The target was a bacterial DUF6883 domain-containing protein, and the binder was a 114-residue nanobody. The site was a largely polar, partly acidic helical face of the target, together with a neighbouring strand. Every structure here was modelled, and every verdict on binding was a prediction drawn from those models, not a measurement.

Target sequence: MKLPHREKAYIPSPKLHDYLLSKIHSIGKWKAGFFRSLGFDATNVDELEQHLIAIAHSEDVREAMPSAHGTKYVVDGIIQAPDGRLVRMRTVWIIDVGEDRPRFVTAYPL

Starting nanobody: QVQLVESGGGLVQAEGSLRLSCLVSGDISTIKIAGWYRQAPGKQREFVARIRDDGSTNYADSVRGRFTISKDNSKKTLYLQMGSLQPEDTAVYYCRLLGYALYWGQGTQVTVSS

Co-folded model of the target and the binder:
């Protein structure tokens, strides 16, 4: 099955910059180091965003995890790094109770 | 279905110029970022230039000042004007569209002789 309301999938505005490109915080440092090592930076972060949106839009849901606050969806896919490499990614999206928009939660390599 | 066809490649002397074209067919309403990439023999495909819906552009350092990306939405065509060509610019050049899917052209060969 596809992600419900996938055409409305979005990434909160500060999330990519603060989460994926930050070199501060031990947890953020791990993830920022990875994406920076692929060549992502402030000049091309919109490419990363568009790749994540494309995964949410086009790939099948691997897993759905309902809770009292909403449902998380795992969607796997491939992004193209700025250096040309294809990288398999796991993405997590949430639809909060009462909402009809999947919101990006996190992404990491497989 | 979106399809991309590059043209304008060929053999050119160093310091020469070429203009590549990428004709797009199909529905492009969801495309947000368009660009050019190249692959020299034995190397990974690398970024050359991109242009966004708002007209903003980025270039690889190796081509900045020599290459210009542009688009004509009425003709559904993406362009790469390449000036001051050098032998190291020799590669297959690919156009790429990114929206809700990633689309690649088949490539056009550019060969720069010294």
């Amino acid at each position: 099955m596809k992600l419900p309301h996938r055409e409305k999938a979005y990434i909160p505005s500060p999330k990519l910059h603060d989460y994926l490109l930050s070199k501060i915080h031990s947890i953020g440092k791990w993830k920022a180091g990875f994406f920076r090592s692929l060549g992502f930076d402030a000049t091309n972060v919109d490419e990363l965003e568009q790749h994540l949106i494309a995964i949410a839009h086009s790939e099948d849901v691997r897993e759905a995890m309902p809770s009292a606050h909403g449902t998380k969806y795992v969607v796997d896919g491939i992004i193209q790094a700025p250096d040309g490499r294809l990288v398999r990614m796991r993405t997590v999206w949430i639809i909060d109770v009462g909402e009809d928009r999947p919101r990006f939660v996190t992404a990491y390599p497989l | 279905q979106v399809q991309l066809v590059e043209s304008g490649g060929g053999l050119v002397q160093a310091e020469g110029s070429l203009r590549l074209s990428c004709l797009v067919s199909g529905d492009i309403s969801t495309i947000k970022i368009a660009g050019w990439y190249r692959q020299a023999p034995g190397k990974q495909r690398e970024f050359v230039a991109r242009i966004r819906d708002d007209g903003s552009t980025n270039y690889a350092d190796s081509v900045r000042g020599r290459f210009t990306i542009s688009k004509d939405n009425s003709k559904k065509t993406l362009y790469l004007q390449m000036g001051s060509l050098q032998p190291e610019d020799t590669a297959v050049y690919y156009c790429r569209l990114l929206g809700y899917a990633l689309y690649w052209g088949q490539g056009t060969q550019v060969t720069v002789s010294s």

Residues are numbered sequentially along each chain, not by an antibody scheme. The starting nanobody met the target's Asp46 and Glu47 with arginines, while its CDR3 lay along the stretch from Gln50 to Ser58. Each design was compared with the parent sequence, meaning the best one so far.

## Design 1: p.Gly99Phe

The substitution evaluated was p.Gly99Phe, and the result was a much looser predicted binder than the parent sequence. In CDR3, the backbone of Gly99 had hydrogen-bonded to the target's Gln50. The variant could not be placed reliably, perhaps because so close an approach left no room for a ring.

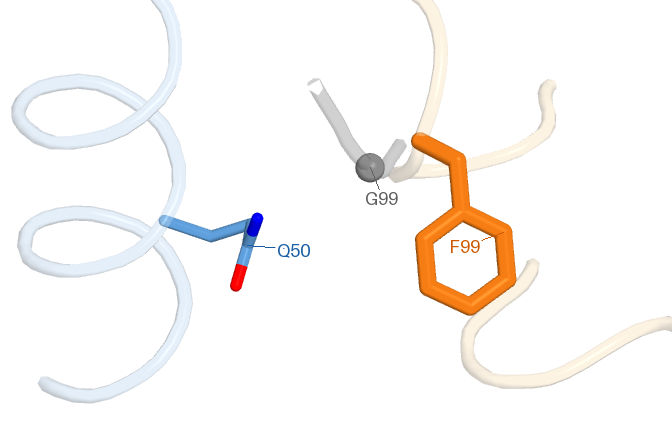
The p.Gly99Phe variant overlaid on the parent's pose near Gln50, with the old residue gray, the new one orange and the target's residues blue. Throughout, dashed lines are the polar contacts of just the one model drawn; some don't hold up in repeat predictions, and the text doesn't count them.

## Design 2: p.Leu98Ser

Once p.Leu98Ser was in the sequence, predicted affinity fell sharply. Leu98, also in CDR3, had rested against the target's Gln50 and His51. No dependable complex emerged with serine, which was probably too small and polar to cover that part of the helix.

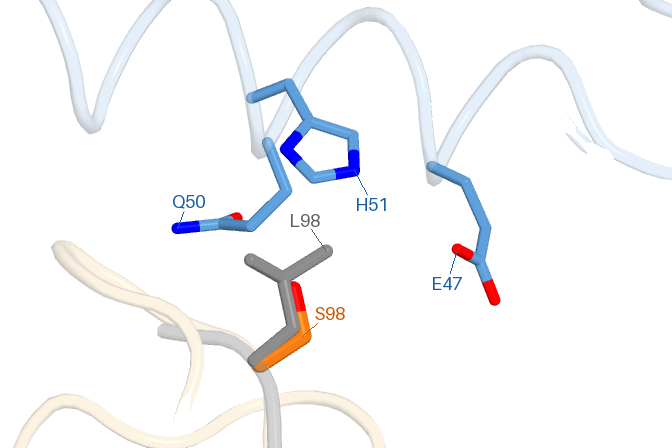
The p.Leu98Ser variant on the parent's pose, beside target Glu47, Gln50 and His51.

## Design 3: p.Arg52Leu

With p.Arg52Leu adopted, the nanobody was predicted to bind far more loosely. This CDR2 arginine had lain against the target's Asp46, forming a salt bridge with it and a hydrogen bond to the Thr43 backbone. A leucine side chain could form neither bond, and the modelled pose became uncertain.

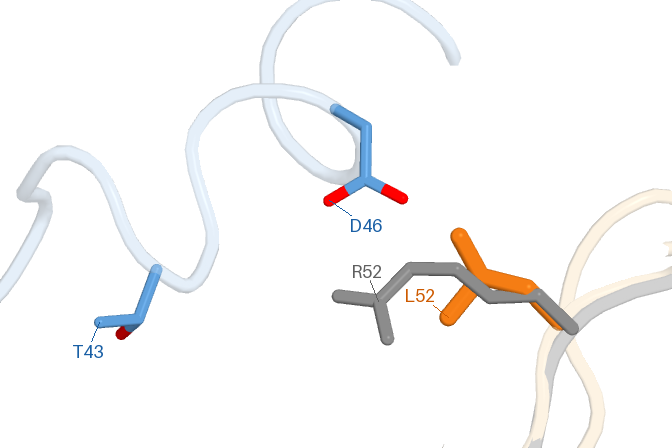
The p.Arg52Leu variant on the parent's pose, near target Thr43 and Asp46.

## Design 4: p.Gly99Ser

Against the parent sequence, p.Gly99Ser lost on predicted affinity, plainly but less heavily than phenylalanine had. Its placement was still unreliable. Even a small side chain seemed to disturb the loop where the glycine backbone had bonded to the target's Gln50.

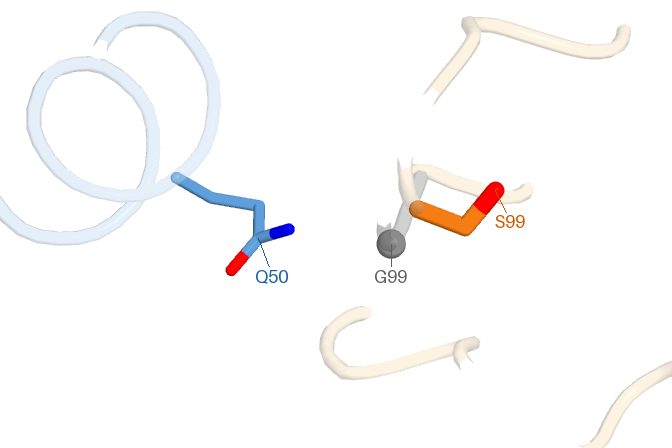
The p.Gly99Ser substitution beside target Gln50.

## Design 5: p.Ala101Lys

The p.Ala101Lys substitution likely made the nanobody a tighter binder in the model, and it was carried forward. At this CDR3 position, alanine had only grazed the target's Ala54, and lysine only grazed Ser58. Such faint contacts did not explain the gain.

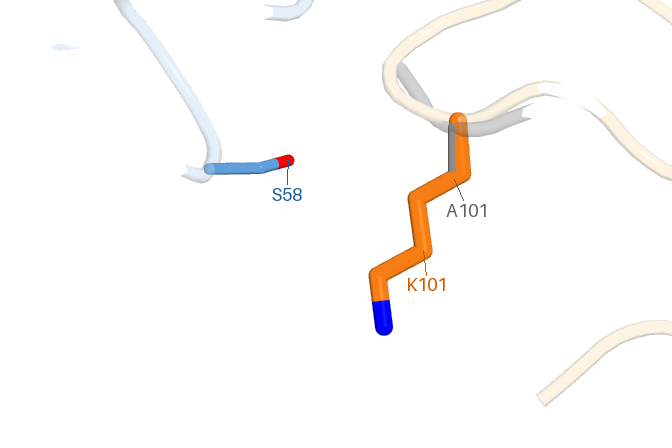
The p.Ala101Lys substitution beside target Ser58.

## Design 6: p.Arg50Gly

Next came p.Arg50Gly, which gave a far looser predicted binder than the new parent sequence. The nanobody's Arg50, in CDR2, had leaned against the target's Glu47 and formed a salt bridge with it. Glycine offered neither charge nor contact surface, a plausible reason why no trustworthy pose remained.

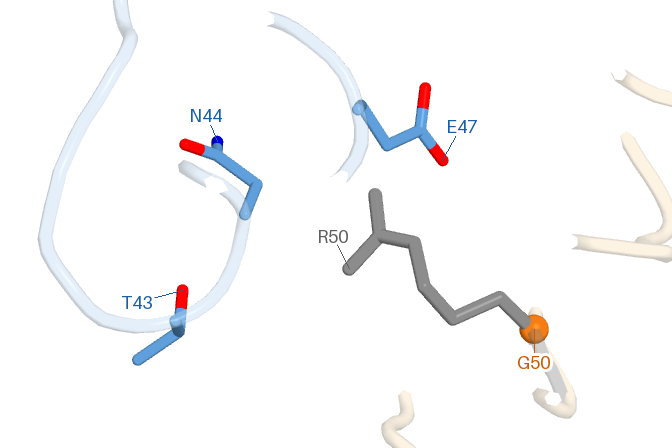
The p.Arg50Gly variant on the parent's pose, near target Thr43, Asn44 and Glu47.

## Design 7: p.Arg52Leu

When p.Arg52Leu entered the sequence now carrying Lys101, computed affinity was again much lower and the pose unresolved. Arg52 had still been bonded to the target's Asp46 and Thr43 backbone, and the gain in CDR3 apparently could not make up for removing it.

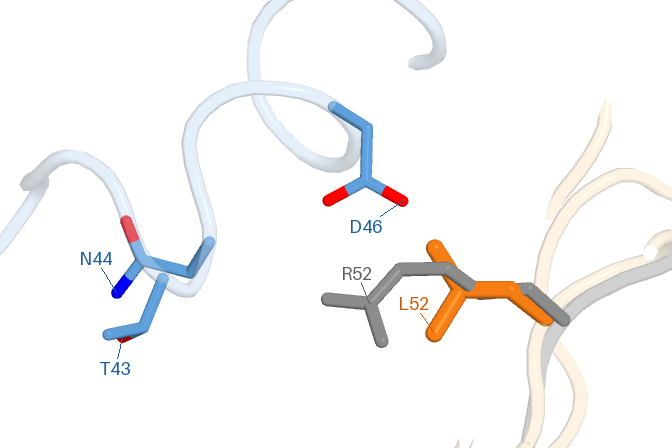
The p.Arg52Leu variant on the parent's pose, near target Thr43, Asn44 and Asp46.

## Design 8: p.Leu98Lys

On taking up p.Leu98Lys, the nanobody was expected to bind much more loosely, with no credible pose. Lysine had ample length, and acidic target residues lay nearby. Taken with the serine result, this suggested that the target's Gln50 and His51 favoured leucine's branched, nonpolar surface over a polar or charged group.

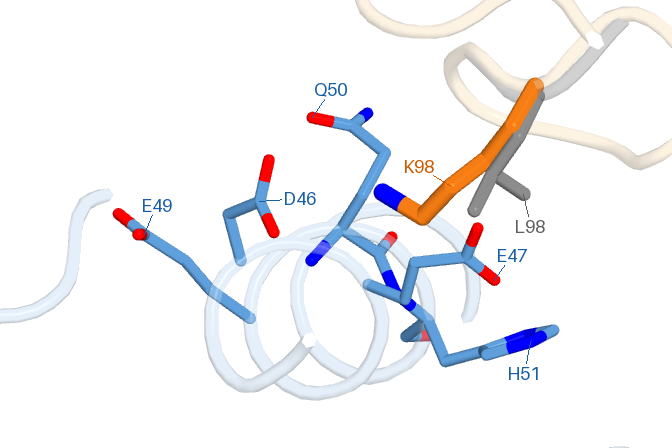
The p.Leu98Lys variant on the parent's pose, with target Asp46, Glu47, Glu49, Gln50 and His51.

## Design 9: p.Tyr100Asp

Set against the parent sequence, p.Tyr100Asp lost heavily on predicted affinity. Tyr100 in CDR3 had nestled against the target's Ile53 and His57, its backbone hydrogen-bonded to Ser58. The aspartate variant found no settled position, presumably because a short, charged group could not replace the broad aromatic ring.

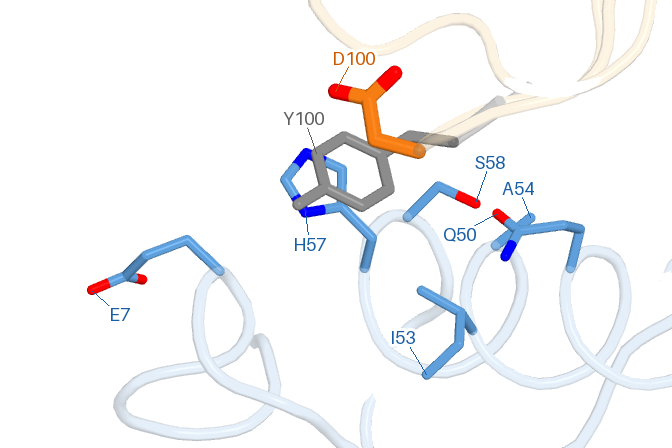
The p.Tyr100Asp substitution among target Glu7, Gln50, Ile53, Ala54, His57 and Ser58.

## Design 10: p.Gly99Met

Introducing p.Gly99Met likely made the nanobody a far looser binder, and the model could not seat it with confidence. Methionine is more flexible than phenylalanine but fared similarly, pointing to bulk as the problem where glycine had bonded to the target's Gln50.

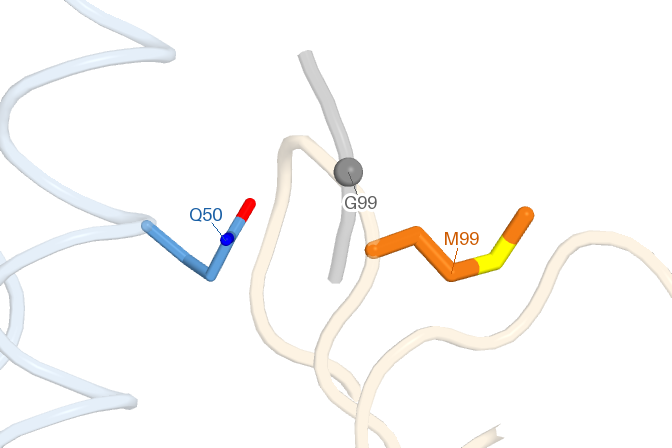
The p.Gly99Met substitution beside target Gln50.

## Design 11: p.Lys101Gly

Here the substitution was p.Lys101Gly, and the resulting nanobody was predicted to be much looser than the parent sequence, its pose in doubt. Lysine had merely brushed the target's Ser58, so lost contact was a poor explanation. Since alanine had also supported a pose, glycine may have made CDR3 too flexible.

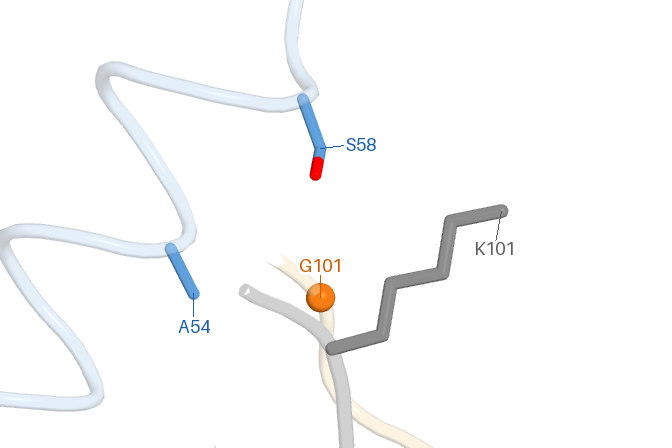
The p.Lys101Gly substitution near target Ala54 and Ser58.

## Design 12: p.Arg50Gln

With p.Arg50Gln in place, predicted affinity dropped steeply and no convincing complex formed. Unlike glycine, glutamine kept some length and could donate hydrogen bonds, but it could not replace the salt bridge to the target's Glu47. Both results were consistent with a need for arginine's charge and reach.

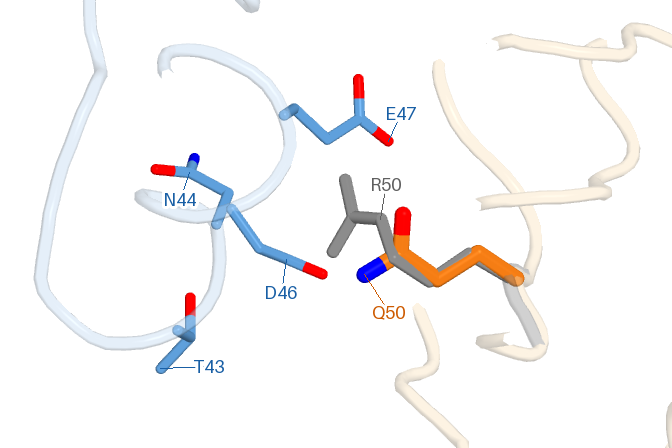
The p.Arg50Gln variant on the parent's pose, near target Thr43, Asn44, Asp46 and Glu47.

## Design 13: p.Gly99Gln

After p.Gly99Gln was introduced, the nanobody was modelled as binding far more loosely, with an ill-defined pose. A polar side chain did no better than the hydrophobic ones. Size again seemed to interfere with the backbone's approach to the target's Gln50.

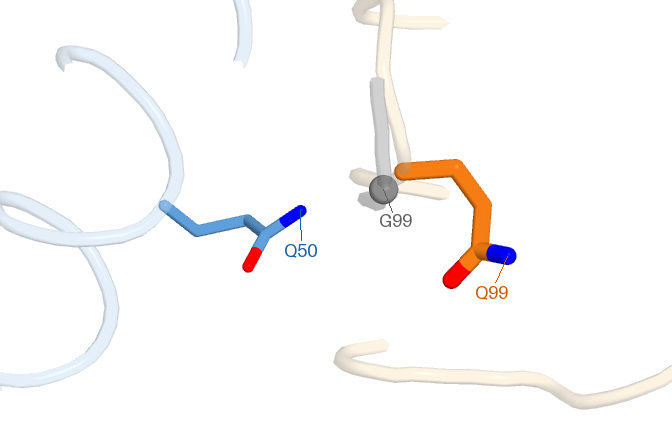
The p.Gly99Gln substitution beside target Gln50.

## Design 14: p.Leu102Val

Compared with the parent sequence, p.Leu102Val roughly tied on predicted affinity and was not kept. Both residues at this CDR3 position made only glancing contact with the target's His51 and Gln80, so shortening the nonpolar side chain appeared to cost little.

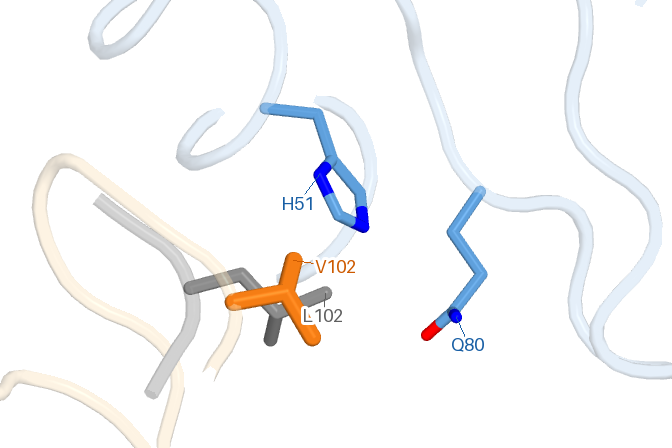
The p.Leu102Val substitution near target His51 and Gln80.

## Design 15: p.Arg96Asn

The p.Arg96Asn substitution likely made the nanobody a much tighter binder in the model, and the variant became the parent sequence. Arg96 in CDR3 had formed a salt bridge with the target's Glu47, whereas asparagine only skimmed Gln80.

The pose shifted, however. The nanobody's framework Tyr37 now pressed against the target's Gln80 and hydrogen-bonded to both it and the Gly84 backbone. Meanwhile, the nanobody's Ile33 and Arg52 lost close contact with Asp46, and Arg50 no longer leaned on Glu47, though it kept its salt bridge. The long arginine may have held the framework away from the target's strand, in which case its own salt bridge was worth less than the fit it prevented.

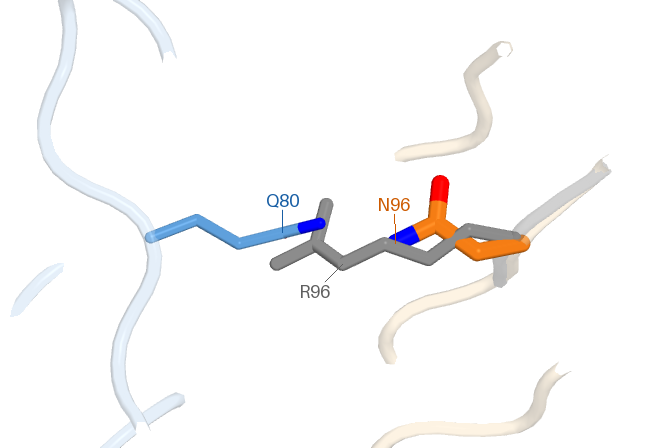
The p.Arg96Asn substitution near target Gln80, with the previous nanobody laid onto the new pose.

## Design 16: p.Lys32Glu

The next substitution, p.Lys32Glu, yielded a much looser predicted binder than the parent sequence. Lys32 in CDR1 had lain against the target's Gln50. Reversing its charge left the placement unreliable, possibly through repulsion from the target's nearby Glu47.

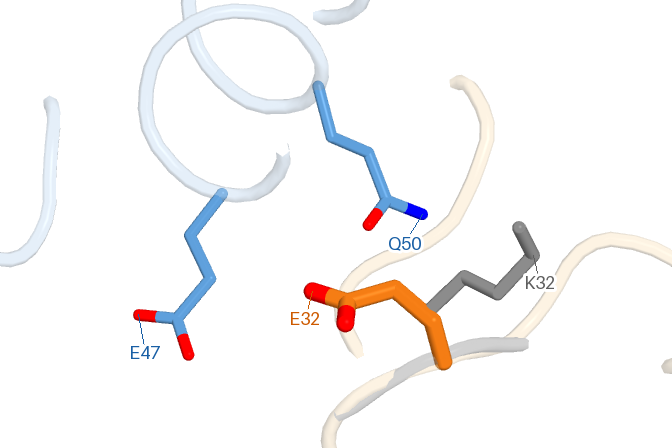
The p.Lys32Glu variant on the parent's pose, near target Glu47 and Gln50.

## Design 17: p.Leu102His

Once the sequence carried p.Leu102His, expected affinity was far lower and no firm pose was found. Since the shift, Leu102 had sat snugly against the target's Gln80. A rigid, polar ring probably suited this space less well than leucine or valine, although valine had been tried only in the earlier pose.

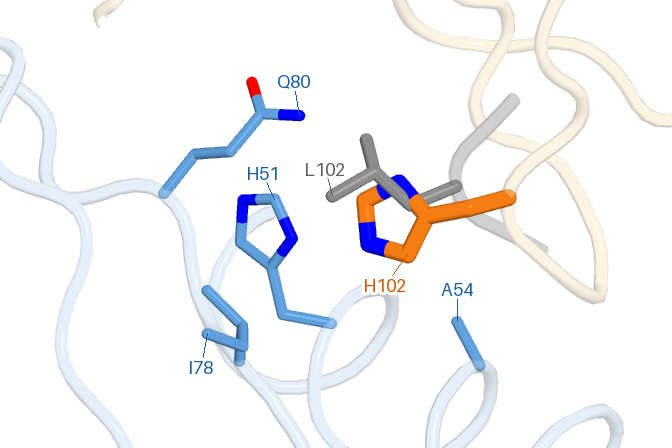
The p.Leu102His substitution among target His51, Ala54, Ile78 and Gln80.

## Design 18: p.Gly99Ser

With p.Gly99Ser adopted in the Asn96 background, the nanobody was predicted to bind about as before, and glycine was retained. Gly99 no longer hydrogen-bonded to the target's Gln50, and both it and serine lightly touched Gln50 and Ala54. The shift had apparently made room for a substitution that was costly earlier.

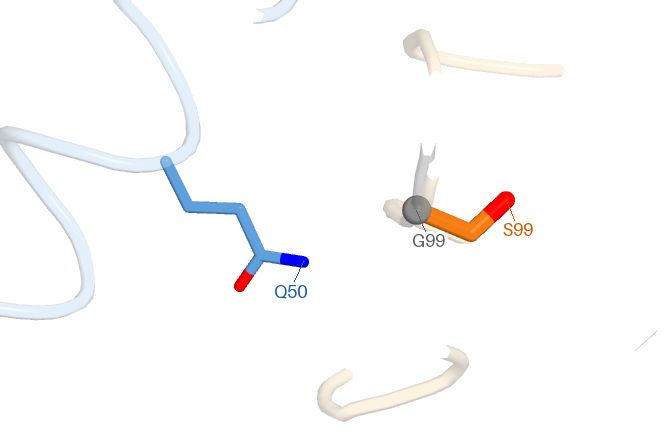
The p.Gly99Ser substitution beside target Gln50.

## Design 19: p.Arg52Ile

Relative to the parent sequence, p.Arg52Ile lost by a wide margin on predicted affinity and gave no reliable complex. In the shifted pose, Arg52 had formed its salt bridge with the target's Glu47 instead of Asp46. Isoleucine, like leucine, could not pair with an acid, suggesting that this charge mattered in both poses.

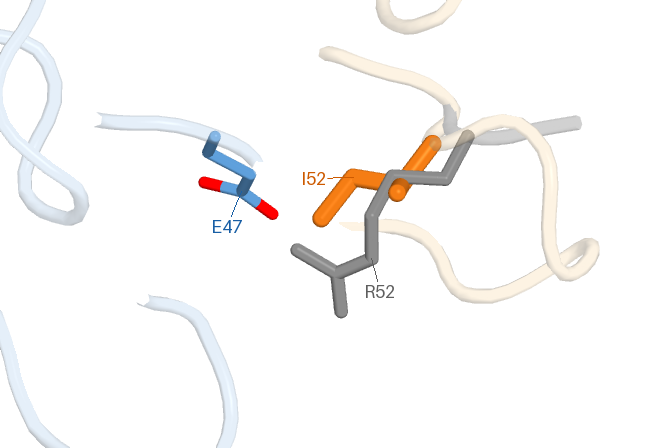
The p.Arg52Ile variant on the parent's pose, near target Glu47.

## The resulting nanobody

The best design overall was p.Arg96Asn/p.Ala101Lys, predicted to bind far more tightly than the starting nanobody, with a confidently modelled interface.

Final sequence: QVQLVESGGGLVQAEGSLRLSCLVSGDISTIKIAGWYRQAPGKQREFVARIRDDGSTNYADSVRGRFTISKDNSKKTLYLQMGSLQPEDTAVYYCNLLGYKLYWGQGTQVTVSS

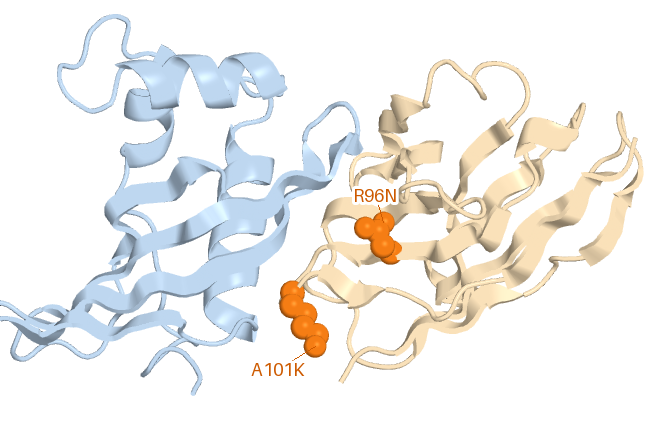
The whole final complex, with the target pale blue, the nanobody pale orange and the side chains that differ from the start as orange spheres.

## What the target wants from a binder

The predictions favoured positive charge facing the target's Glu47, supplied by the nanobody's Arg50 and Arg52. Along the helix they favoured Lys32 against the target's Gln50, nonpolar Leu98 over Gln50 and His51, and aromatic Tyr100 against His57 and Glu7, hydrogen-bonding to both. Lysine was preferred at binder position 101, where it ended up against the target's Ser58.

At binder position 96, the short, neutral asparagine was favoured over arginine. With it, the framework met the target's strands: Tyr37 reached Gln80, Gly84 and Leu86, Phe47 met Gly84, and Arg45 and Trp104 met Leu86. These framework residues were never varied, so their individual worth remained unknown. Nearby, binder position 102 suited an aliphatic side chain facing the target's Gln80.

The predictions argued against removing either CDR2 arginine, placing an acid at binder position 32 or 100, making position 98 polar, or putting glycine at 101 or histidine at 102. Position 99 was safest kept small: serine was tolerated only after the shift, and larger residues, tried only before it, were all strongly disfavoured.